Designing a minibinder against the transcriptional regulatory protein TdiR

The binder covered a mostly helical patch of TdiR, a transcriptional regulatory protein from Alphaproteobacteria. Two helices and a loop formed this surface, mixing leucines and other nonpolar residues with polar and charged ones.

Target sequence, possibly a single domain: MSETSIIAIVDDDLAIREALDDLIRSLGYESLLFASAEEFLRFQPRSSVSCMVVDVKMSGLSGIELQRRLNQEADRPPMIFMTSYHDDRTRAAAMDGGALAFLGKPVDLGKLIRCIEEAMQP

Starting binder, 66 residues: SESMSPEEIQRMVDELVPEMERWMREQGASMREVVFRVEERIPGLENDTKMYIMAAVLRRLRRRFQ

All structures and binding effects described here came from computational prediction, not from experiments. Each variant was built on the best design so far, called the reference, and compared with it. Target residues are marked as such; all others belong to the binder.

1. Met51Trp + Met54Phe had essentially no predicted effect on binding to TdiR. Both methionines, on the binder's third helix, touched target Leu109, and Met51 also met target Ala19. The rings kept these contacts and both reached target Leu23, while Trp51 added target Leu112 and a hydrogen bond to the backbone of target Val107. However, Val35 and Leu58 lost target Leu23, and Ala55 lost target Ala19. Gains and losses may have cancelled, and the starting design remained the reference.

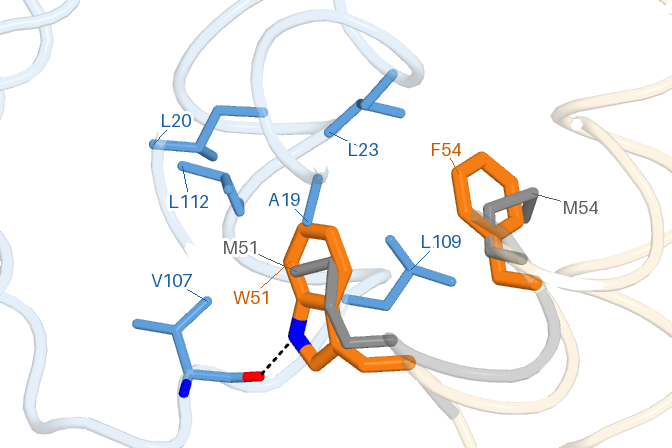
Met51Trp + Met54Phe, with old side chains gray, new ones orange and target residues, including Ala19, Leu23, Val107 and Leu109, blue. In every panel, a dashed line is a polar contact in that particular model; the text counts only contacts that most of the models share.

2. Per the model, Lys50Ile + Leu58Lys probably lowered affinity sharply. On the third helix, Lys50 had only grazed target Leu109, whereas Leu58 had rested against target Leu23 and Ser26. The variant could not be placed reliably on the target. Burying a charge beside a leucine is a plausible cause, though the two replacements were not separated.

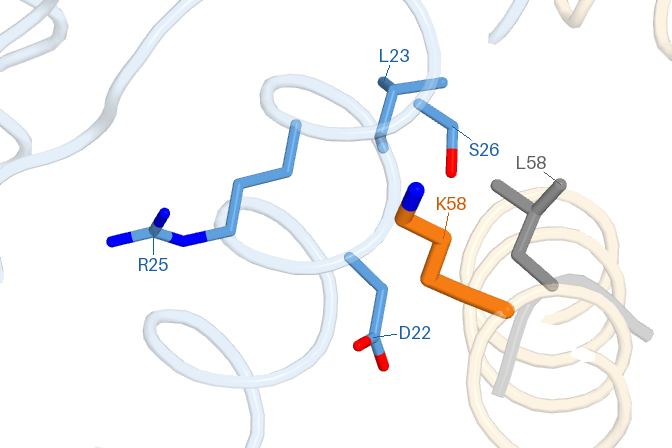
Leu58Lys, overlaid on the reference pose, with target Asp22, Leu23, Arg25 and Ser26.

3. Leu58Phe + Arg62Lys was flagged for a large predicted loss of affinity. Arg62, late in the third helix, had formed a salt bridge with target Asp22 and hydrogen bonds to that residue's backbone and to target Ser26. No dependable pose emerged for the variant. Lysine keeps the charge but lacks arginine's broad hydrogen-bonding group, and a rigid ring may have fitted poorly at position 58.

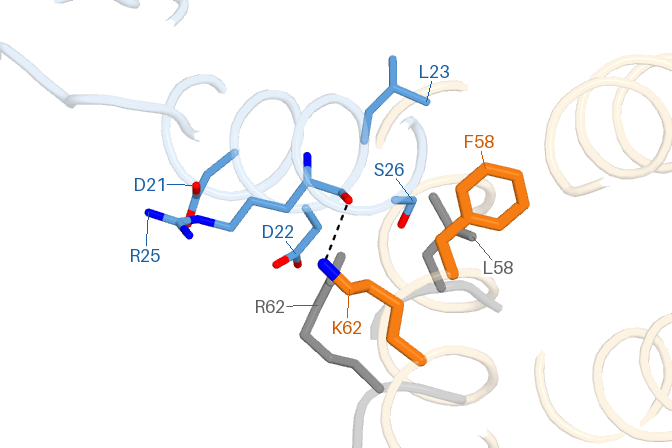
Leu58Phe + Arg62Lys near target Asp22, Leu23, Arg25 and Ser26.

4. Arg32Ala + Met54Val left the design a much weaker binder in the prediction. From the second helix, Arg32 had paired with target Glu117, lain against target Leu27 and hydrogen-bonded to the backbone of target Ser26 and Leu27. Alanine cannot form that salt bridge, and valine is shorter than methionine and less suited to a helix. Either could have mattered, but the new pose was too uncertain to interpret.

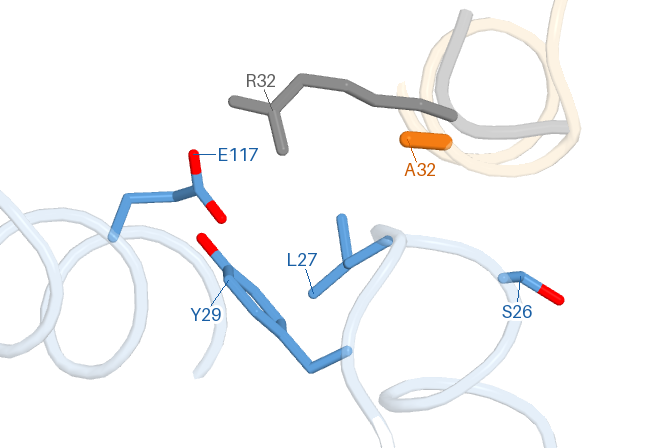
Arg32Ala, overlaid on the reference pose, with target Ser26, Leu27, Tyr29 and Glu117.

5. With Met31Ser + Leu45Tyr in place, the variant was predicted to bind less well than the reference. Ser31, on the second helix, still touched target Ser26 and added a hydrogen bond to its backbone, but Phe36 lost target Leu27 and Glu117. Loop position 45 had no lasting target contact before or after. The extra hydrogen bond apparently did not make up for the lost packing.

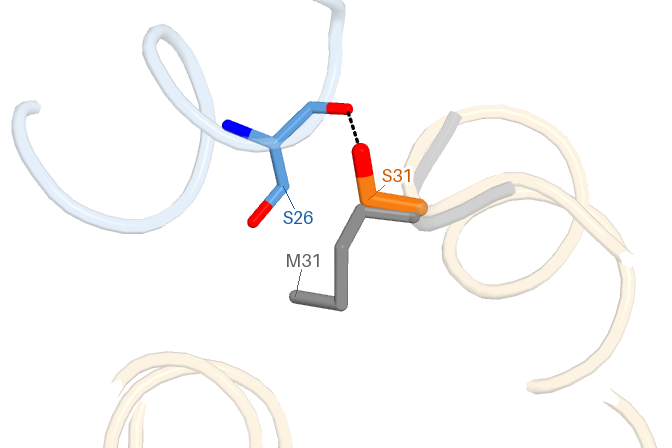
Met31Ser beside target Ser26.

6. The Trp23Arg + Met51Phe variant was set against the reference, and its predicted binding was inferior. Phe51 kept methionine's partners and added target Leu20 and Val107, yet Phe36 lost target Leu27 and Glu117, and Glu39 lost target Leu109. Binder position 23, on the first helix, made no steady contact with the target in either form. Removing its tryptophan may have disturbed the binder's own packing.

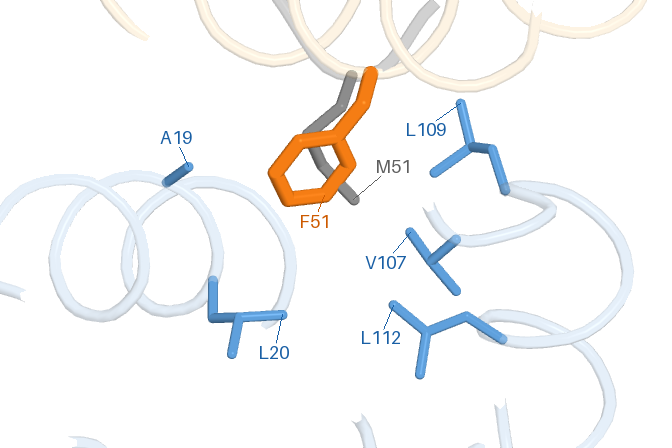
Met51Phe among target Ala19, Leu20, Val107, Leu109 and Leu112.

7. Phe36Tyr + Met54Val was strongly unfavorable for modelled binding. Phe36, on the second helix, had lain against target Leu27, Ile113 and Glu117; tyrosine instead touched target Gly110 and hydrogen-bonded to target Arg114. Val54 still reached target Leu109, but Arg32 lost both hydrogen bonds to the target backbone. The new hydroxyl, the shorter valine or both may have unseated the second helix.

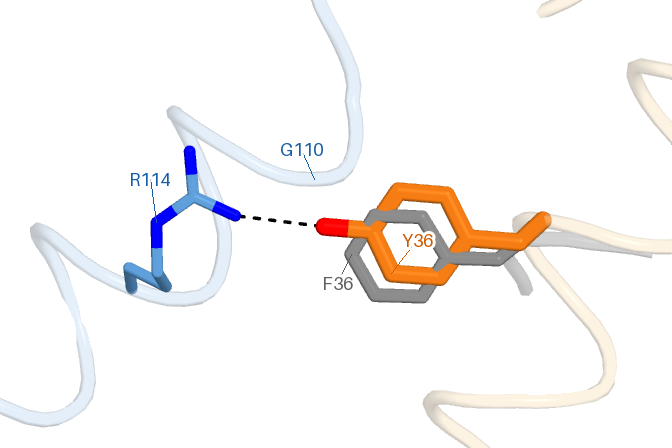
Phe36Tyr with target Gly110 and Arg114, the old binder overlaid on the new pose.

8. According to the model, Asn47Phe + Arg62His probably lowered affinity. Asn47, early in the third helix, had contacted the target loop from Pro106 to Asp108 and hydrogen-bonded to the backbone of target Pro106. Phe47, whose ring cannot make that bond, met target Ile16, Met82 and Val107, while His62 held no steady contact. The binder shifted, and Met31 and Arg32 lost contacts with target Ser26. Polar groups at the two ends of the third helix may have helped position it.

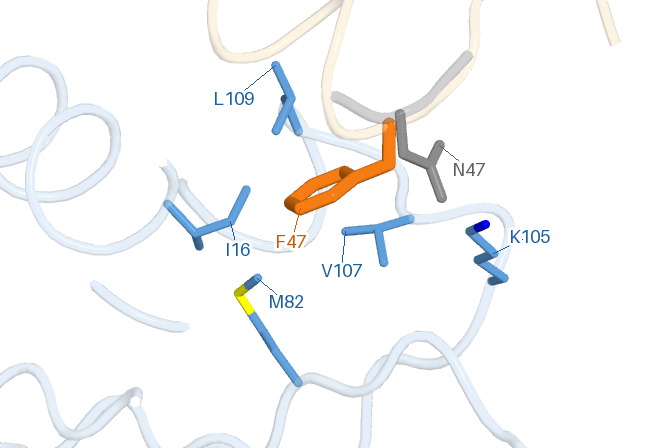
Asn47Phe with target Ile16, Met82 and Val107, the old binder overlaid on the new pose.

9. Met31Ser + Lys50Gln was flagged for a steep drop in computed affinity. It shortened the side chain resting on target Ser26 and removed a positive charge near target Leu109. With no trustworthy pose, contacts could not explain the size of the drop. Both variants carrying Ser31 fared poorly, but neither tested it alone.

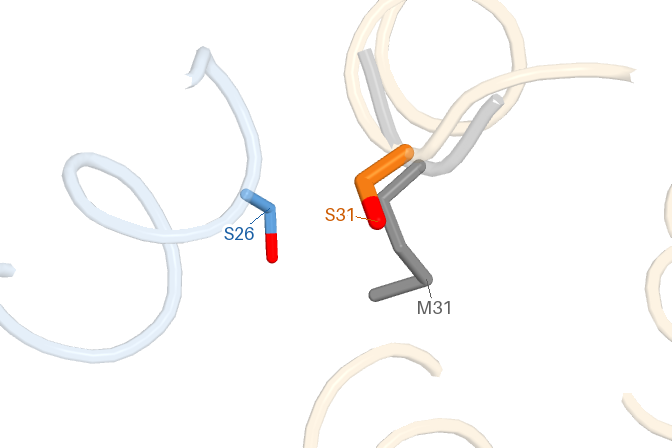
Met31Ser, overlaid on the reference pose, beside target Ser26.

10. Phe36Ile + Met51Ile left the design a far weaker predicted binder. Ile36 kept none of phenylalanine's contacts, and Ile51 only brushed target Ala19. The binder moved, breaking the hydrogen bonds from Arg32 to the target backbone and bringing Glu39 near the like charge of target Asp108. Isoleucine branches close to the backbone and may have lacked the reach needed at one or both positions.

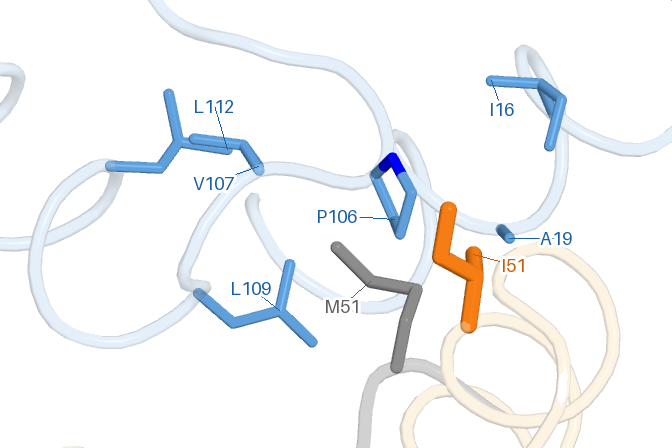
Met51Ile with target Ile16, Ala19, Val107 and Leu109.

11. With Met31Leu + Leu58Arg in place, the variant was expected to bind far less well than the reference. Both original residues had touched target Ser26, and the variant found no reliable placement. Leu31 preserved nonpolar character, whereas Arg58 put a charge where leucine had met target Leu23. The resemblance to Leu58Lys suggested, without proving, that this site disfavored positive charge.

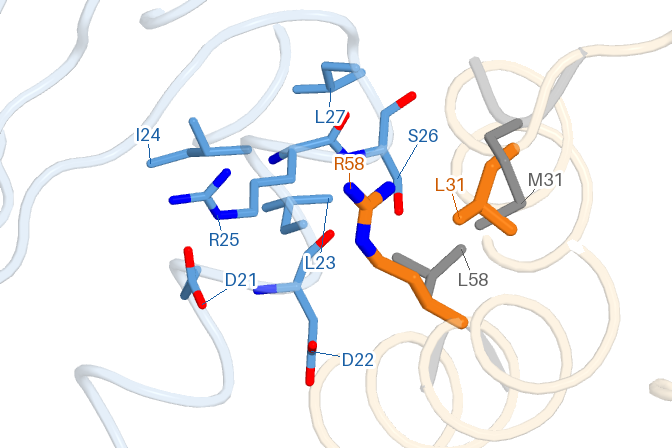
Met31Leu + Leu58Arg, overlaid on the reference pose, with target residues Asp21 through Leu27.

12. When Ala55Arg + Arg59His was compared with the reference, its modelled binding was weaker. The salt bridge to target Asp22 moved one turn along the third helix, from Arg59 to Arg55, and His59 made no lasting contact. Arg55 still touched target Ala19, but Met51 no longer did, and Val35 and Leu58 lost target Leu23. The bulkier residue may have propped the surfaces apart.

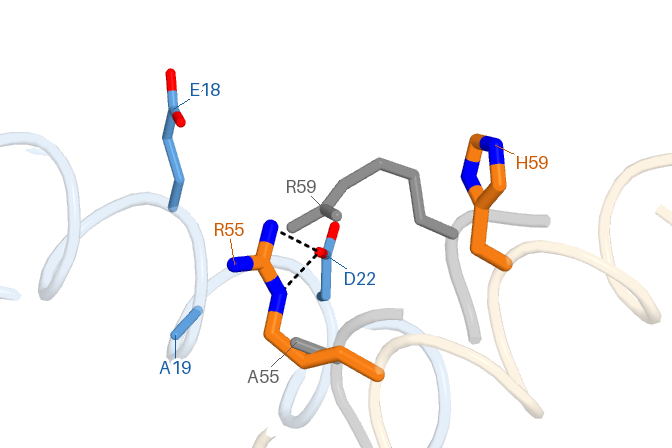
Ala55Arg + Arg59His near target Glu18, Ala19 and Asp22.

13. Met31Phe + Met51Phe was favorable for predicted binding and became the new reference. Phe31 stayed against target Ser26, while Phe51 kept target Ala19 and exchanged target Leu109 for target Leu20 and Val107. Arg59 gained a salt bridge with target Glu18, and Arg62 gave up two hydrogen bonds but reached target Arg25. The ring at 51 plausibly filled this nonpolar area better. It had also appeared in variant 6, so the accompanying replacement evidently mattered.

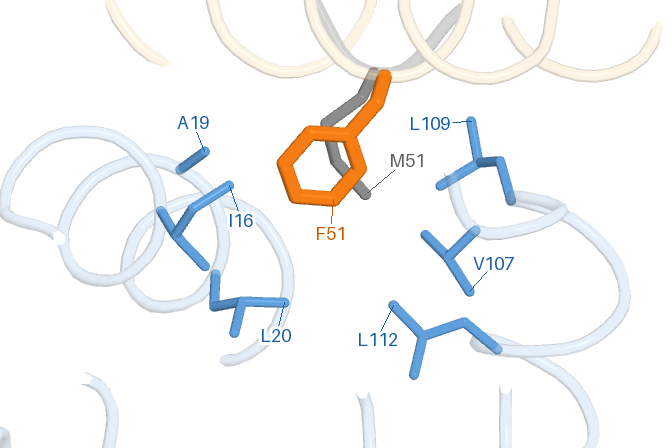
Met51Phe among target Ile16, Ala19, Leu20, Val107 and Leu109.

14. Per the model, Asn47Gln + Lys50Met probably reduced affinity greatly. The longer Gln47 hydrogen-bonded to the backbone of target Val107 instead of target Pro106, and Met50 settled against target Leu109, which lysine had hardly reached. Meanwhile, Arg32 lost its bonds to the target backbone, Val35 lost target Leu27, and Glu39 approached the negative target Asp108. Adjustments at the target loop may have pulled the second helix out of place.

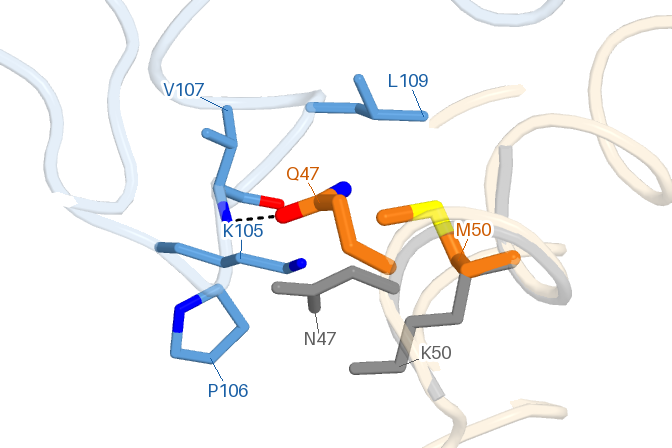
Asn47Gln + Lys50Met with target Pro106, Val107 and Leu109, the old binder overlaid on the new pose.

15. Glu39Leu + Thr49Val was flagged for a predicted gain in affinity, and both replacements joined the reference. Leu39, on the second helix, touched target Leu109 as glutamate had. Phe51 now also reached target Ile16 and Leu109, and Arg62 lay against target Asp22. Leucine plausibly suited its nonpolar neighbor better and avoided repulsion from target Asp108. Position 49, on the third helix, had no steady target contact either way, but could have contributed indirectly.

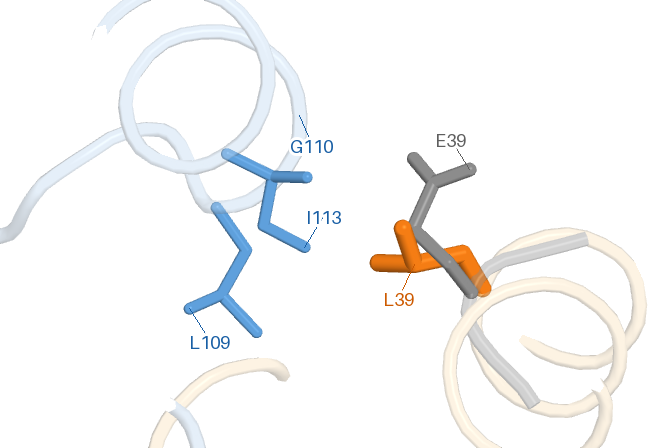
Glu39Leu beside target Leu109, Gly110 and Ile113.

16. Phe36Tyr + Asn47Lys left the design about as good a predicted binder, and the reference was retained. Tyr36 kept target Ile113 but lost target Leu27, which Arg32 picked up. Lys47 still lay along target Pro106, Val107 and Asp108, though without asparagine's hydrogen bond. That bond thus seemed dispensable here, and the loss in variant 7 may have depended on Val54 or the earlier background.

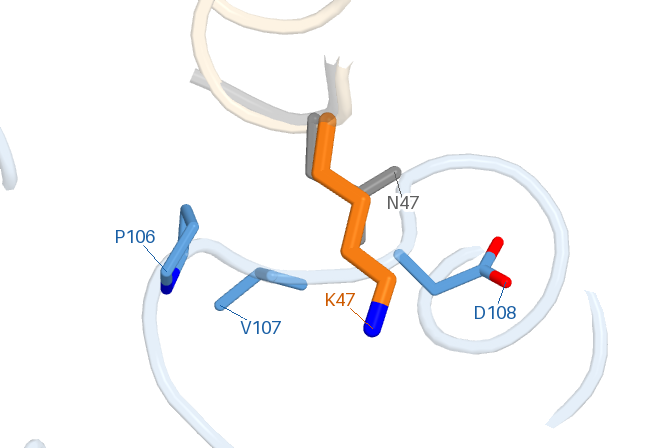
Asn47Lys alongside target Pro106, Val107 and Asp108.

The best design overall was variant 15, carrying Met31Phe + Glu39Leu + Thr49Val + Met51Phe. It had a confidently modelled interface and was predicted to bind far better than the starting design.

Final sequence: SESMSPEEIQRMVDELVPEMERWMREQGASFREVVFRVLERIPGLENDVKFYIMAAVLRRLRRRFQ

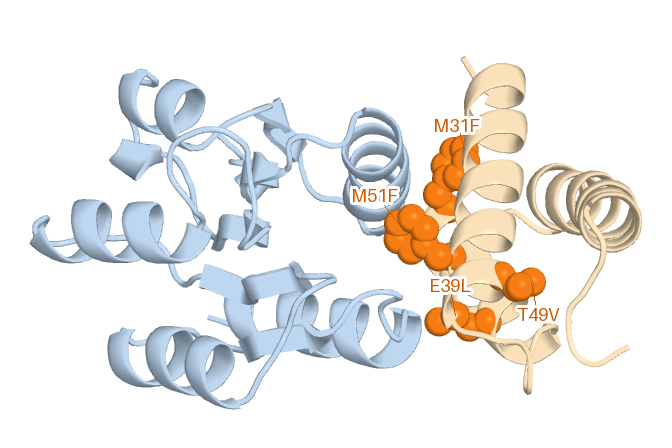
The whole final complex, with the target pale blue, the binder pale orange and side chains that differ from the start as orange spheres.

Against TdiR, the predictions favored a nonpolar center carried by the binder's second and third helices. Phe51 lay among target Ile16, Ala19, Leu20, Val107 and Leu109; Leu39 and Met54 covered target Leu109; Val35 and Leu58 met target Leu23; and aromatic rings at 31 and 36 rested on target Ser26 and Ile113, respectively. Around this center, they favored Arg32 facing target Glu117 and the backbone of target Ser26, Arg59 and Arg62 near target Asp22, and asparagine or possibly lysine at 47 along the target loop. They disfavored variants with positive charge at 58, arginine at 55, serine at 31, isoleucine at 36 and 51, valine at 54, or replacements of the three interface arginines. Because every variant changed two positions, each of these single-residue preferences remains an inference.